# Reading a nanobody interface through its substitutions

The starting design is a 116-residue nanobody set against a largely acidic loop and the neighboring helix of an AMP-binding protein from a Syntrophomonadaceae bacterium. The target sequence may represent just one domain of that protein.

Target sequence: MQSENLAAMIHSQVRKYADRKQNALHYKEGDEWKGISWKEFGERIDNAAKGLLELGAKEGEMIAIYSENRPEWVICDYAIMSIKCATVAIYATNTAEQAEYIVDDSRSKIIFVDGQYQYDNVMKFYKGNTKIGRVIVFDKSVKIDENDEHIMYIDDLYELGRKSKKDA

Starting design: EVKLVESGGGLVQPGGSLRLSCAASGSNFRRLTVGWYRQTPGKQRDLVADIFMTGLTDYGDSVKGRFTISRDNTKNTVYLQMNSLKPEDTAVYYCYGRRAGGPPYWGQGTQVTVSS

This is the structural model for those sequences.
């Protein structure tokens, strides 16, 4: 099954292209196109994966991503797969009720959110009847409850993974 | 903005112990990675130890097993317990803090000298 392990395939591509400084992803920020190198892409995937393990993610669990397409979506999708979990996609335009249903149905304990709209929607059902115990926010401009230790920005997840001794 | 104030430095004999403290103000301390770097003349600052908001720690290789970092979020203070001190530990020790992905904040530094 080694050839069917998407995480192993991504790791191989990172190793193959890391020294070329070529970009793995391109994205638009304002009117400019920006890139993420293969080296940086691989590092972020590894750190997000280890960070998820530190937050208690276990093989076979579903982890929700409630976001538009953006580099962090792809990074986290690959990180989730690399720890043998599955991504549950929630469309960025879904309402709080729709998002809550998907989270509850998937029994997800961890959710990634994009911007203020998705964050505010999750806050309507976070700590309710769903299993969600961790909220990770992509957009740094989102105003989070700074006193809730279970809410963090994506950069916090990368830092947690960077410090982790766990193996992804 | 974060303001960091170190204390506890000084002169100690080889094999001795010191405890450094760093009090923080200004930002939500619990969200910071906080810790210590040290610098000898002519060299860049090197990580001694830091501690993430979850309590996860990281140590420089030369201090593992001898130094212990801890934090008290109720007092906005990070501590470095330094045991089995060696002359090579002589340096200016800087308190350090930052949000993940953000700019670093530095204290003014405290001198630690390990000498007979």
């Amino acid at each position: 099954m080694q050839s069917e392990n998407l995480a192993a395939m991504i790791h191989s591509q990172v190793r193959k292209y890391a020294d070329r400084k070529q970009n793995a992803l391109h994205y638009k920020e304002g009117d400019e196109w920006k890139g993420i190198s293969w080296k940086e892409f691989g590092e972020r995937i590894d750190n997000a994966a280890k960070g998820l393990l530190e937050l208690g993610a276990k093989e076979g669990e579903m982890i929700a991503i409630y976001s538009e397409n953006r580099p962090e979506w792809v990074i986290c999708d690959y990180a989730i797969m690399s720890i043998k979990c599955a991504t549950v996609a929630i469309y960025a335009t879904n309402t709080a009720e729709q998002a809550e249903y998907i989270v509850d149905d998937s029994r997800s304990k961890i959710i990634f959110v994009d911007g203020q709209y998705q964050y505010d929607n999750v806050m309507k059902f976070y700590k309710g009847n769903t299993k969600i115990g961790r909220v990770i926010v992509f957009d740094k401009s989102v105003k989070i409850d700074e006193n809730d230790e279970h809410i963090m920005y994506i950069d916090d997840l990368y830092e947690l993974g960077r410090k982790s001794k766990k193996d992804a | 903005e974060v303001k960091l104030v170190e204390s506890g430095g000084g002169l100690v004999q080889p094999g001795g112990s010191l405890r450094l403290s760093c009090a923080a103000s200004g930002s939500n301390f619990r969200r910071l990675t906080v810790g210590w770097y040290r610098q000898t003349p002519g060299k860049q600052r090197d990580l001694v130890a830091d501690i993430f908001m979850t309590g996860l720690t990281d140590y420089g290789d030369s201090v593992k097993g001898r130094f212990t970092i801890s934090r008290d979020n109720t007092k906005n203070t990070v501590y470095l317990q330094m045991n089995s001190l060696k002359p090579e530990d002589t340096a200016v020790y800087y308190c350090y803090g930052r949000r993940a992905g953000g700019p670093p904040y530095w204290g003014q530094g405290t001198q630690v000298t390990v000498s007979s």

All structures and binding outcomes described here come from computational prediction, not measurement. Numbering runs sequentially along each chain and follows no antibody scheme.

The binder's CDR1 meets the loop. N28 hydrogen-bonds to target E146 and N147, while R31 forms a salt bridge with E146 and hydrogen-bonds to the backbone of D145, E146, D148 and I151.

CDR2 covers the helix. Binder F52 lies across target D156, E159, L160 and K163, M53 touches M152 and D156, T54 meets L160, and both L56 and D50 reach K163. In CDR3, R98 and R99 form salt bridges with target E159 and E146, respectively, and A100 rests against D155, D156 and E159.

Each design is built on the running best and compared with it.

## R99->Y

The R99->Y variant is predicted to bind less strongly than the running best, here the starting design. Tyrosine gives up the salt bridge to target E146 and finds no lasting partner. Binder R31 also loses its bridge to E146, although it gains one to D156. In this setting, the weakened hold on E146 may explain the decline.

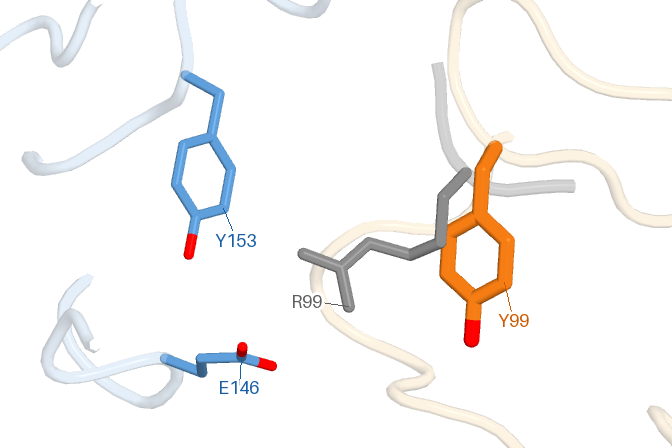
R99->Y beside target E146 and Y153, with the old side chain in gray, the new one in orange and target residues in blue. In every panel, a dashed line is a polar contact in that particular model; the description keeps to bonds found in a majority of the models.

## F52->S

With the running best as the baseline, F52->S sharply lowers predicted affinity. Phenylalanine spreads over target D156, E159, L160 and K163, whereas the serine variant cannot be placed reliably. Even charged side chains have nonpolar stems that a ring can cover, and serine is probably too small for that job.

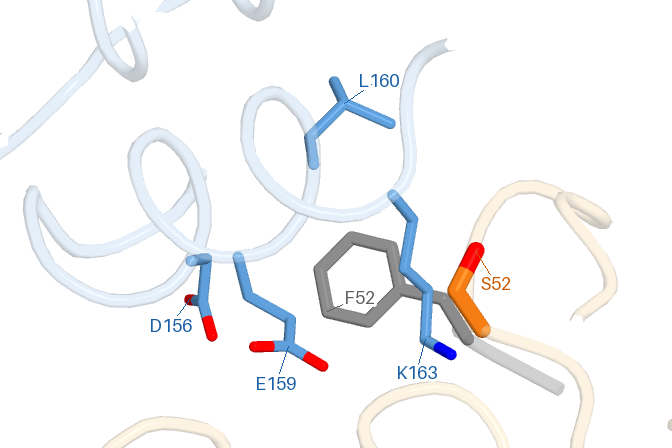
F52->S with target D156, E159, L160 and K163.

## G101->N

The computed binding outlook for G101->N is positive. Glycine only grazes target D155, but asparagine offers an amide that hydrogen-bonds to it. Binder L56 also gains contact with target E54 and L160, while M53 loses M152. The benefit may come from either the new bond or this repacking. The design becomes the running best.

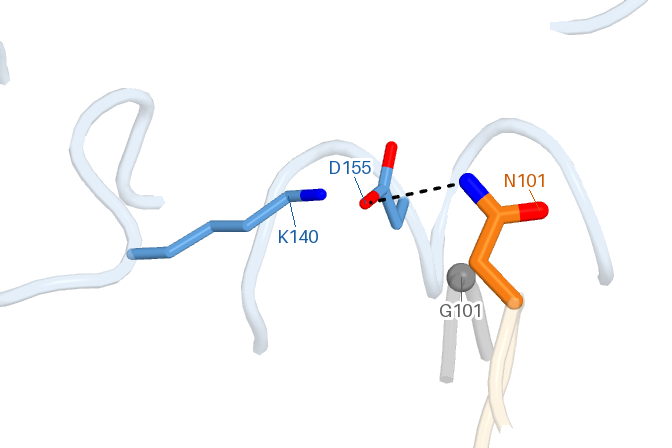
G101->N with target K140 and D155.

## N28->P and R98->Y

Placed together in the running best, N28->P and R98->Y are predicted to favor binding. Binder N28, by now only brushing the target loop, gives way to a proline that rests against E146. Y98 replaces a salt bridge to target E159 with packing against that residue and hydrogen bonds to E159 and R162. A hydroxyl can both donate and accept, which suits such mixed charges. Neither substitution can be credited alone, and both are carried forward.

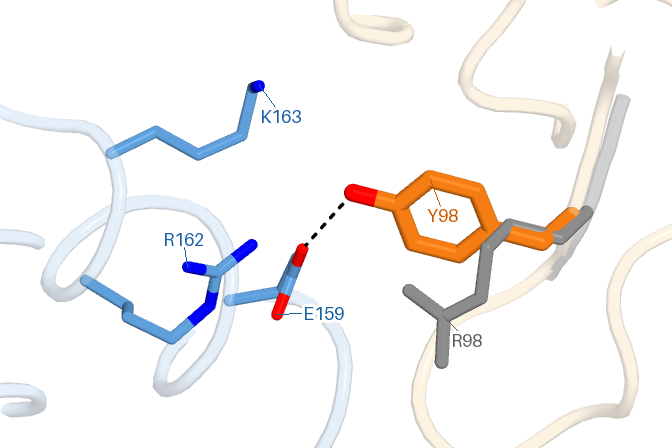
R98->Y with target E159, R162 and K163.

## T54->S

For T54->S, modelled affinity worsens greatly. Serine lacks threonine's methyl group and nearly loses touch with target L160. A new salt bridge from binder D58 to target K163 does not compensate, suggesting that this small nonpolar contact matters.

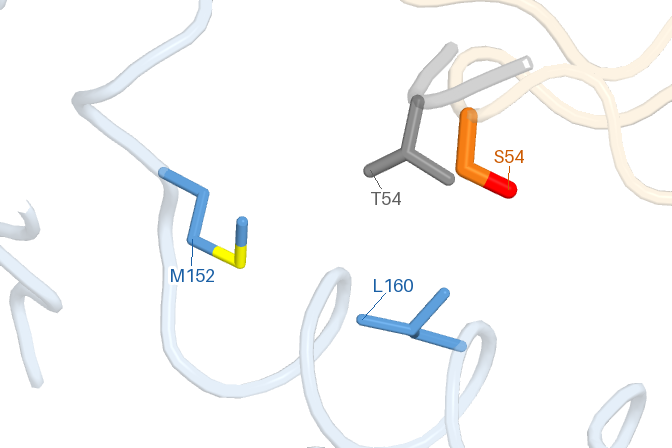
T54->S with target M152 and L160.

## L56->P

As a result of L56->P, much predicted affinity is lost. Leucine reaches target E54 and K163, whereas proline settles against L160, and binder T54 loses its own contact there. Proline's short reach and constrained backbone may both disturb the fit of CDR2.

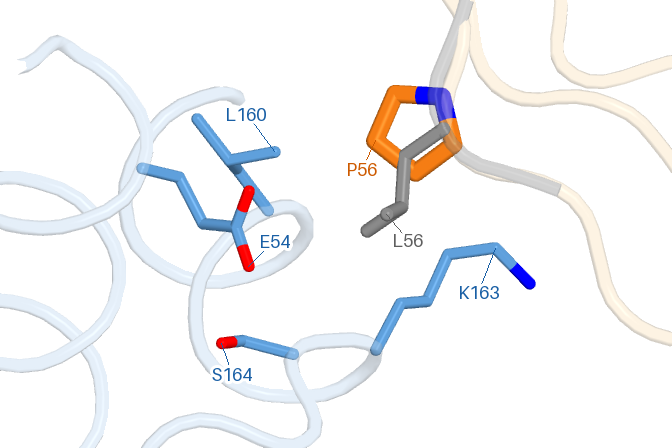
L56->P with target E54, L160, K163 and S164.

## R30->Y and R99->K

The variant with R30->Y and R99->K is expected to bind far less strongly than the running best. Y30 keeps arginine's contact with target N147 and adds E149. K99 retains a positive charge but not the salt bridge to E146. Meanwhile, binder R31 loses its hydrogen bonds to the backbone of target D145, E146 and D148. A looser grip on the loop is a plausible cause, but the two substitutions cannot be separated.

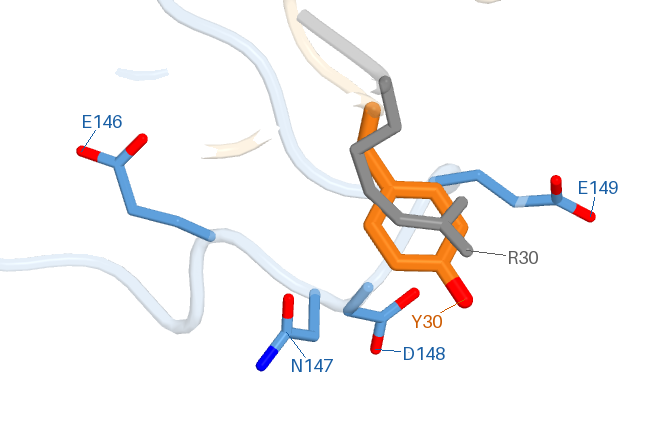
R30->Y with target E146, N147, D148 and E149.

## R31->V

Against the running best, R31->V lowers computed affinity by a large margin. Valine still touches target E146, but its side chain can supply neither arginine's salt bridge nor its hydrogen bonds to the loop backbone. Binder R99 loses its bridge to E146 as well. This acidic region appears to call for a long, positively charged hydrogen-bond donor.

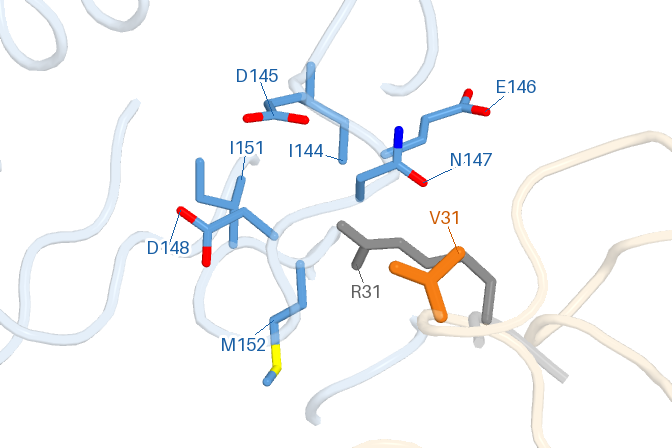
R31->V with target I144, D145, E146, N147, D148, I151 and M152.

## F52->R

The predicted outlook for F52->R is strongly negative. Arginine might seem a good partner for target D156 and E159, yet no dependable binding arrangement emerges. The ring it replaces also covers L160 and K163. Since both a small polar residue and a long charged one fare badly here, the site probably needs a broad nonpolar face.

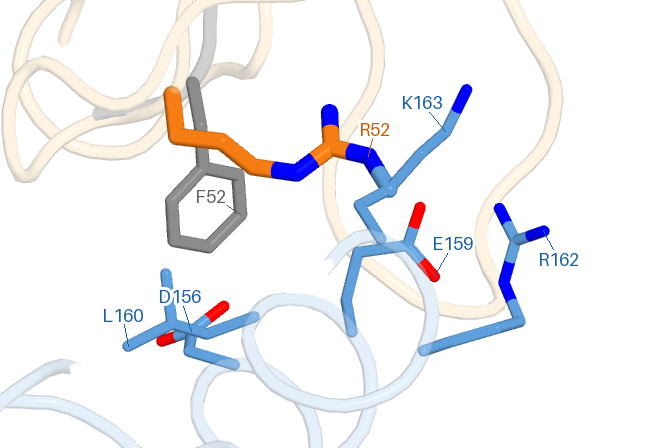
F52->R with target D156, E159, L160, R162 and K163.

## T54->I

In the running best, T54->I is predicted to be unfavorable to binding, though less so than serine. Isoleucine keeps the contact with target L160, and binder M53 regains M152, so the contacts do not explain the decline. Taken together, the variants suggest that threonine's particular size and polarity suit this position.

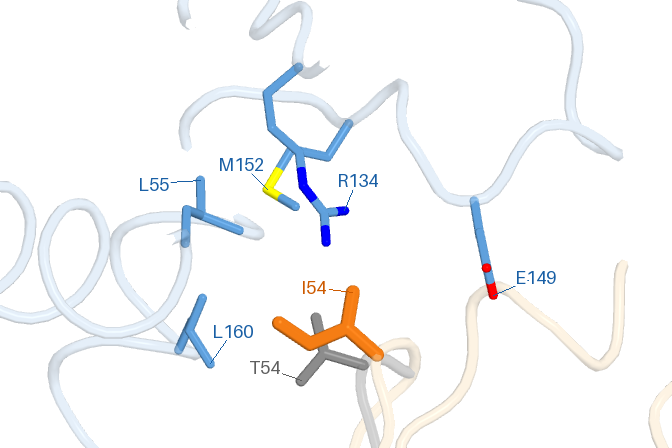
T54->I with target L55, R134, E149, M152 and L160.

## R30->Y and L56->V

With R30->Y and L56->V, modelled affinity is much worse. Where R30 touches target N147, Y30 lies along E146 through E149 and hydrogen-bonds to the loop backbone. V56, like proline earlier, trades target E54 and K163 for L160. The shorter reach at 56 may be costly, but tyrosine could share the blame despite its added contacts.

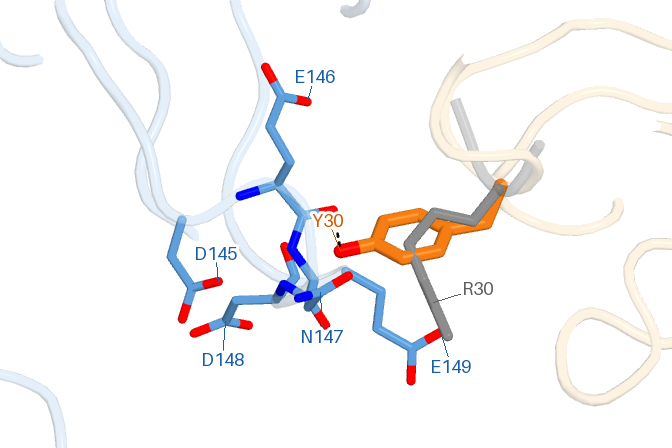
R30->Y with target D145, E146, N147, D148 and E149.

## A100->N

A100->N results in a loss of predicted affinity. Asparagine keeps alanine's contact with target D155 and gains a hydrogen bond to D156, but gives up E159. Other binder residues suffer too: Y98 no longer packs against E159, N101 loses its bond to D155, and P28 leaves E146. Alanine's small size probably lets its neighbors sit close to the target.

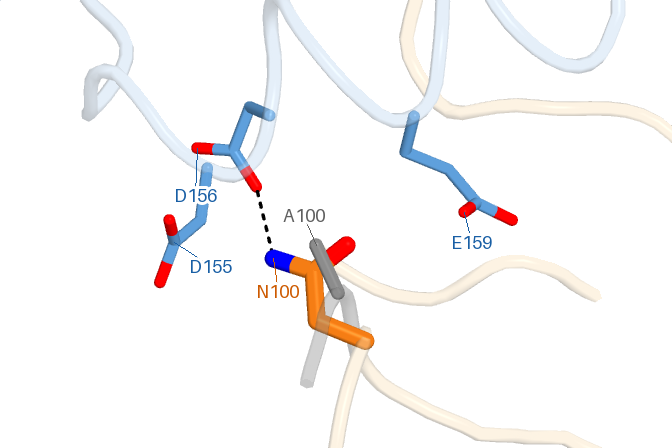
A100->N with target D155, D156 and E159.

## R99->Y

On the present background, the R99->Y variant is predicted to bind more strongly than the running best. Tyrosine again gives up the salt bridge to target E146 without finding a stable contact. This time, however, binder R30 forms its own bridge to E146 and hydrogen-bonds to the backbone of E146 and D148, while R31 releases the backbone of D145 and E146.

The gain therefore seems indirect. With P28, Y98 and N101 in place, CDR1 may be able to rearrange in a way that the starting design does not support. Y99 joins the running best.

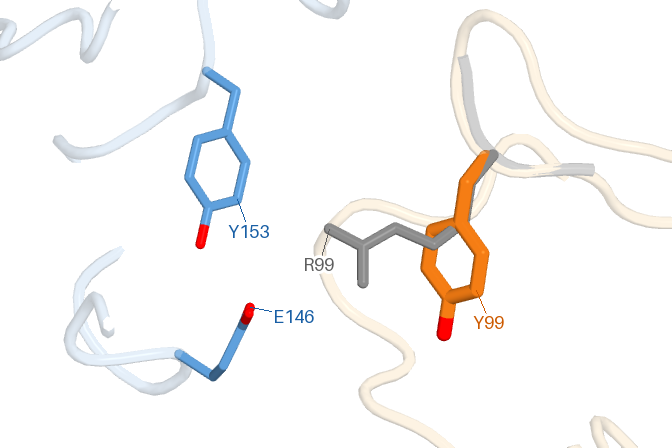
R99->Y with target E146 and Y153.

## R31->Y and L56->Y

Relative to this running best, R31->Y with L56->Y greatly lowers expected affinity. Before the change, binder R31 forms salt bridges with target E146 and D156 and touches Y153, while L56 fits against E54, L160 and K163. Afterward, the binder's position is uncertain. Lost charge at 31, extra bulk at 56, or both could be responsible.

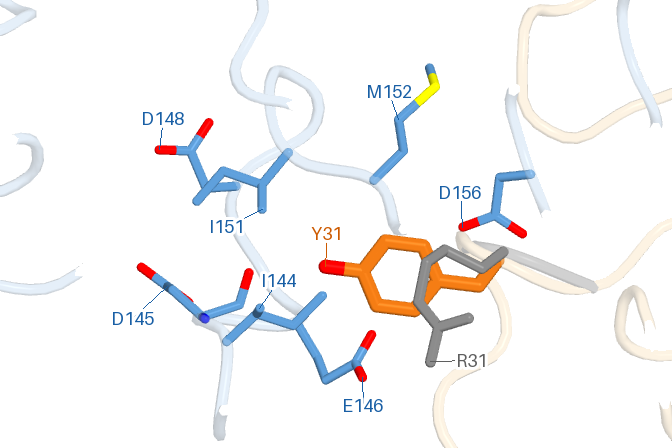
R31->Y, with the variant laid onto the earlier design's pose, beside target I144, D145, E146, D148, I151, M152 and D156.

## D50->N

For D50->N, the computed outlook is markedly negative. Asparagine is close to aspartate in shape but carries no charge, and the salt bridge to target K163 disappears. Binder F52 also loses contact with D156. The charge pair probably helps hold CDR2 in place on the helix.

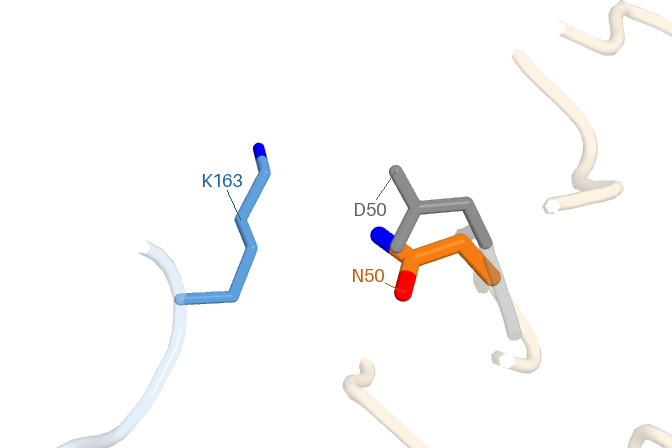
D50->N with target K163.

## N101->S

Placed in the running best, N101->S is predicted to make little difference to binding. Asparagine now simply rests against target D155, and serine scarcely reaches it. The amide therefore seems dispensable at this stage, although N101 is retained.

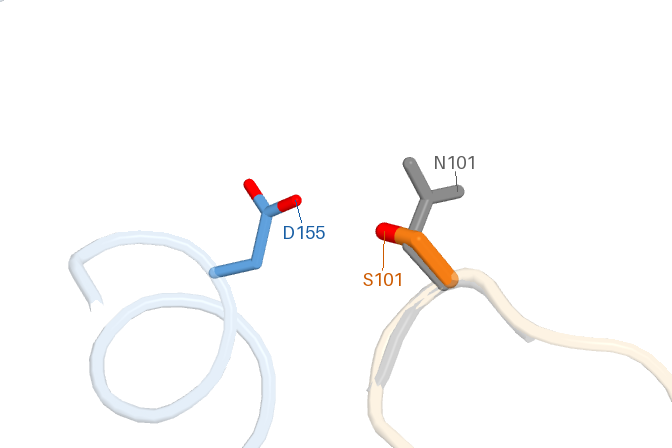
N101->S with target D155.

## The resulting complex

The best design overall carries N28->P, R98->Y, R99->Y and G101->N. It is predicted to bind far more strongly than the starting design, and its interface is modelled with confidence.

Final design: EVKLVESGGGLVQPGGSLRLSCAASGSPFRRLTVGWYRQTPGKQRDLVADIFMTGLTDYGDSVKGRFTISRDNTKNTVYLQMNSLKPEDTAVYYCYGYYANGPPYWGQGTQVTVSS

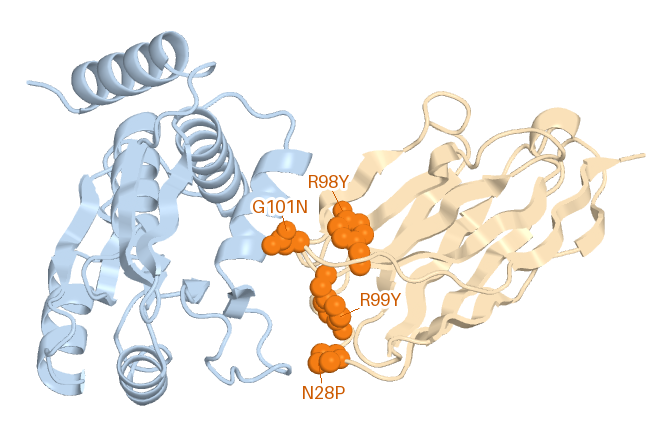
The whole final complex, with the target in pale blue, the binder in pale orange and side chains that differ from the start as orange spheres.

## What the predictions favor

At the target helix, the predictions favor a closely fitted CDR2. The binder needs a broad nonpolar ring at 52, threonine at 54 against L160, leucine's reach at 56 toward E54 and K163, and a negative charge at 50 to pair with K163.

At the acidic loop, they favor arginines at binder positions 30 and 31. In the final design, R30 binds target E146 and the loop backbone, while R31 spans E146 and D156. The evidence is firmer for R31, because R30 is never changed alone.

In CDR3, they favor a small residue at 100 and some side chain at 101, where asparagine and serine perform similarly. Y98, against target E159, is favored in combination with P28. Tyrosine at 99 helps only on the later background.

The changes to avoid are replacing the ring at 52 with a polar or charged group, shrinking or enlarging 54, shortening 56, crowding 100, and removing the charge at 31 or 50. On this target, a new hydrogen bond or salt bridge is not predicted to make up for disturbing the fit around it.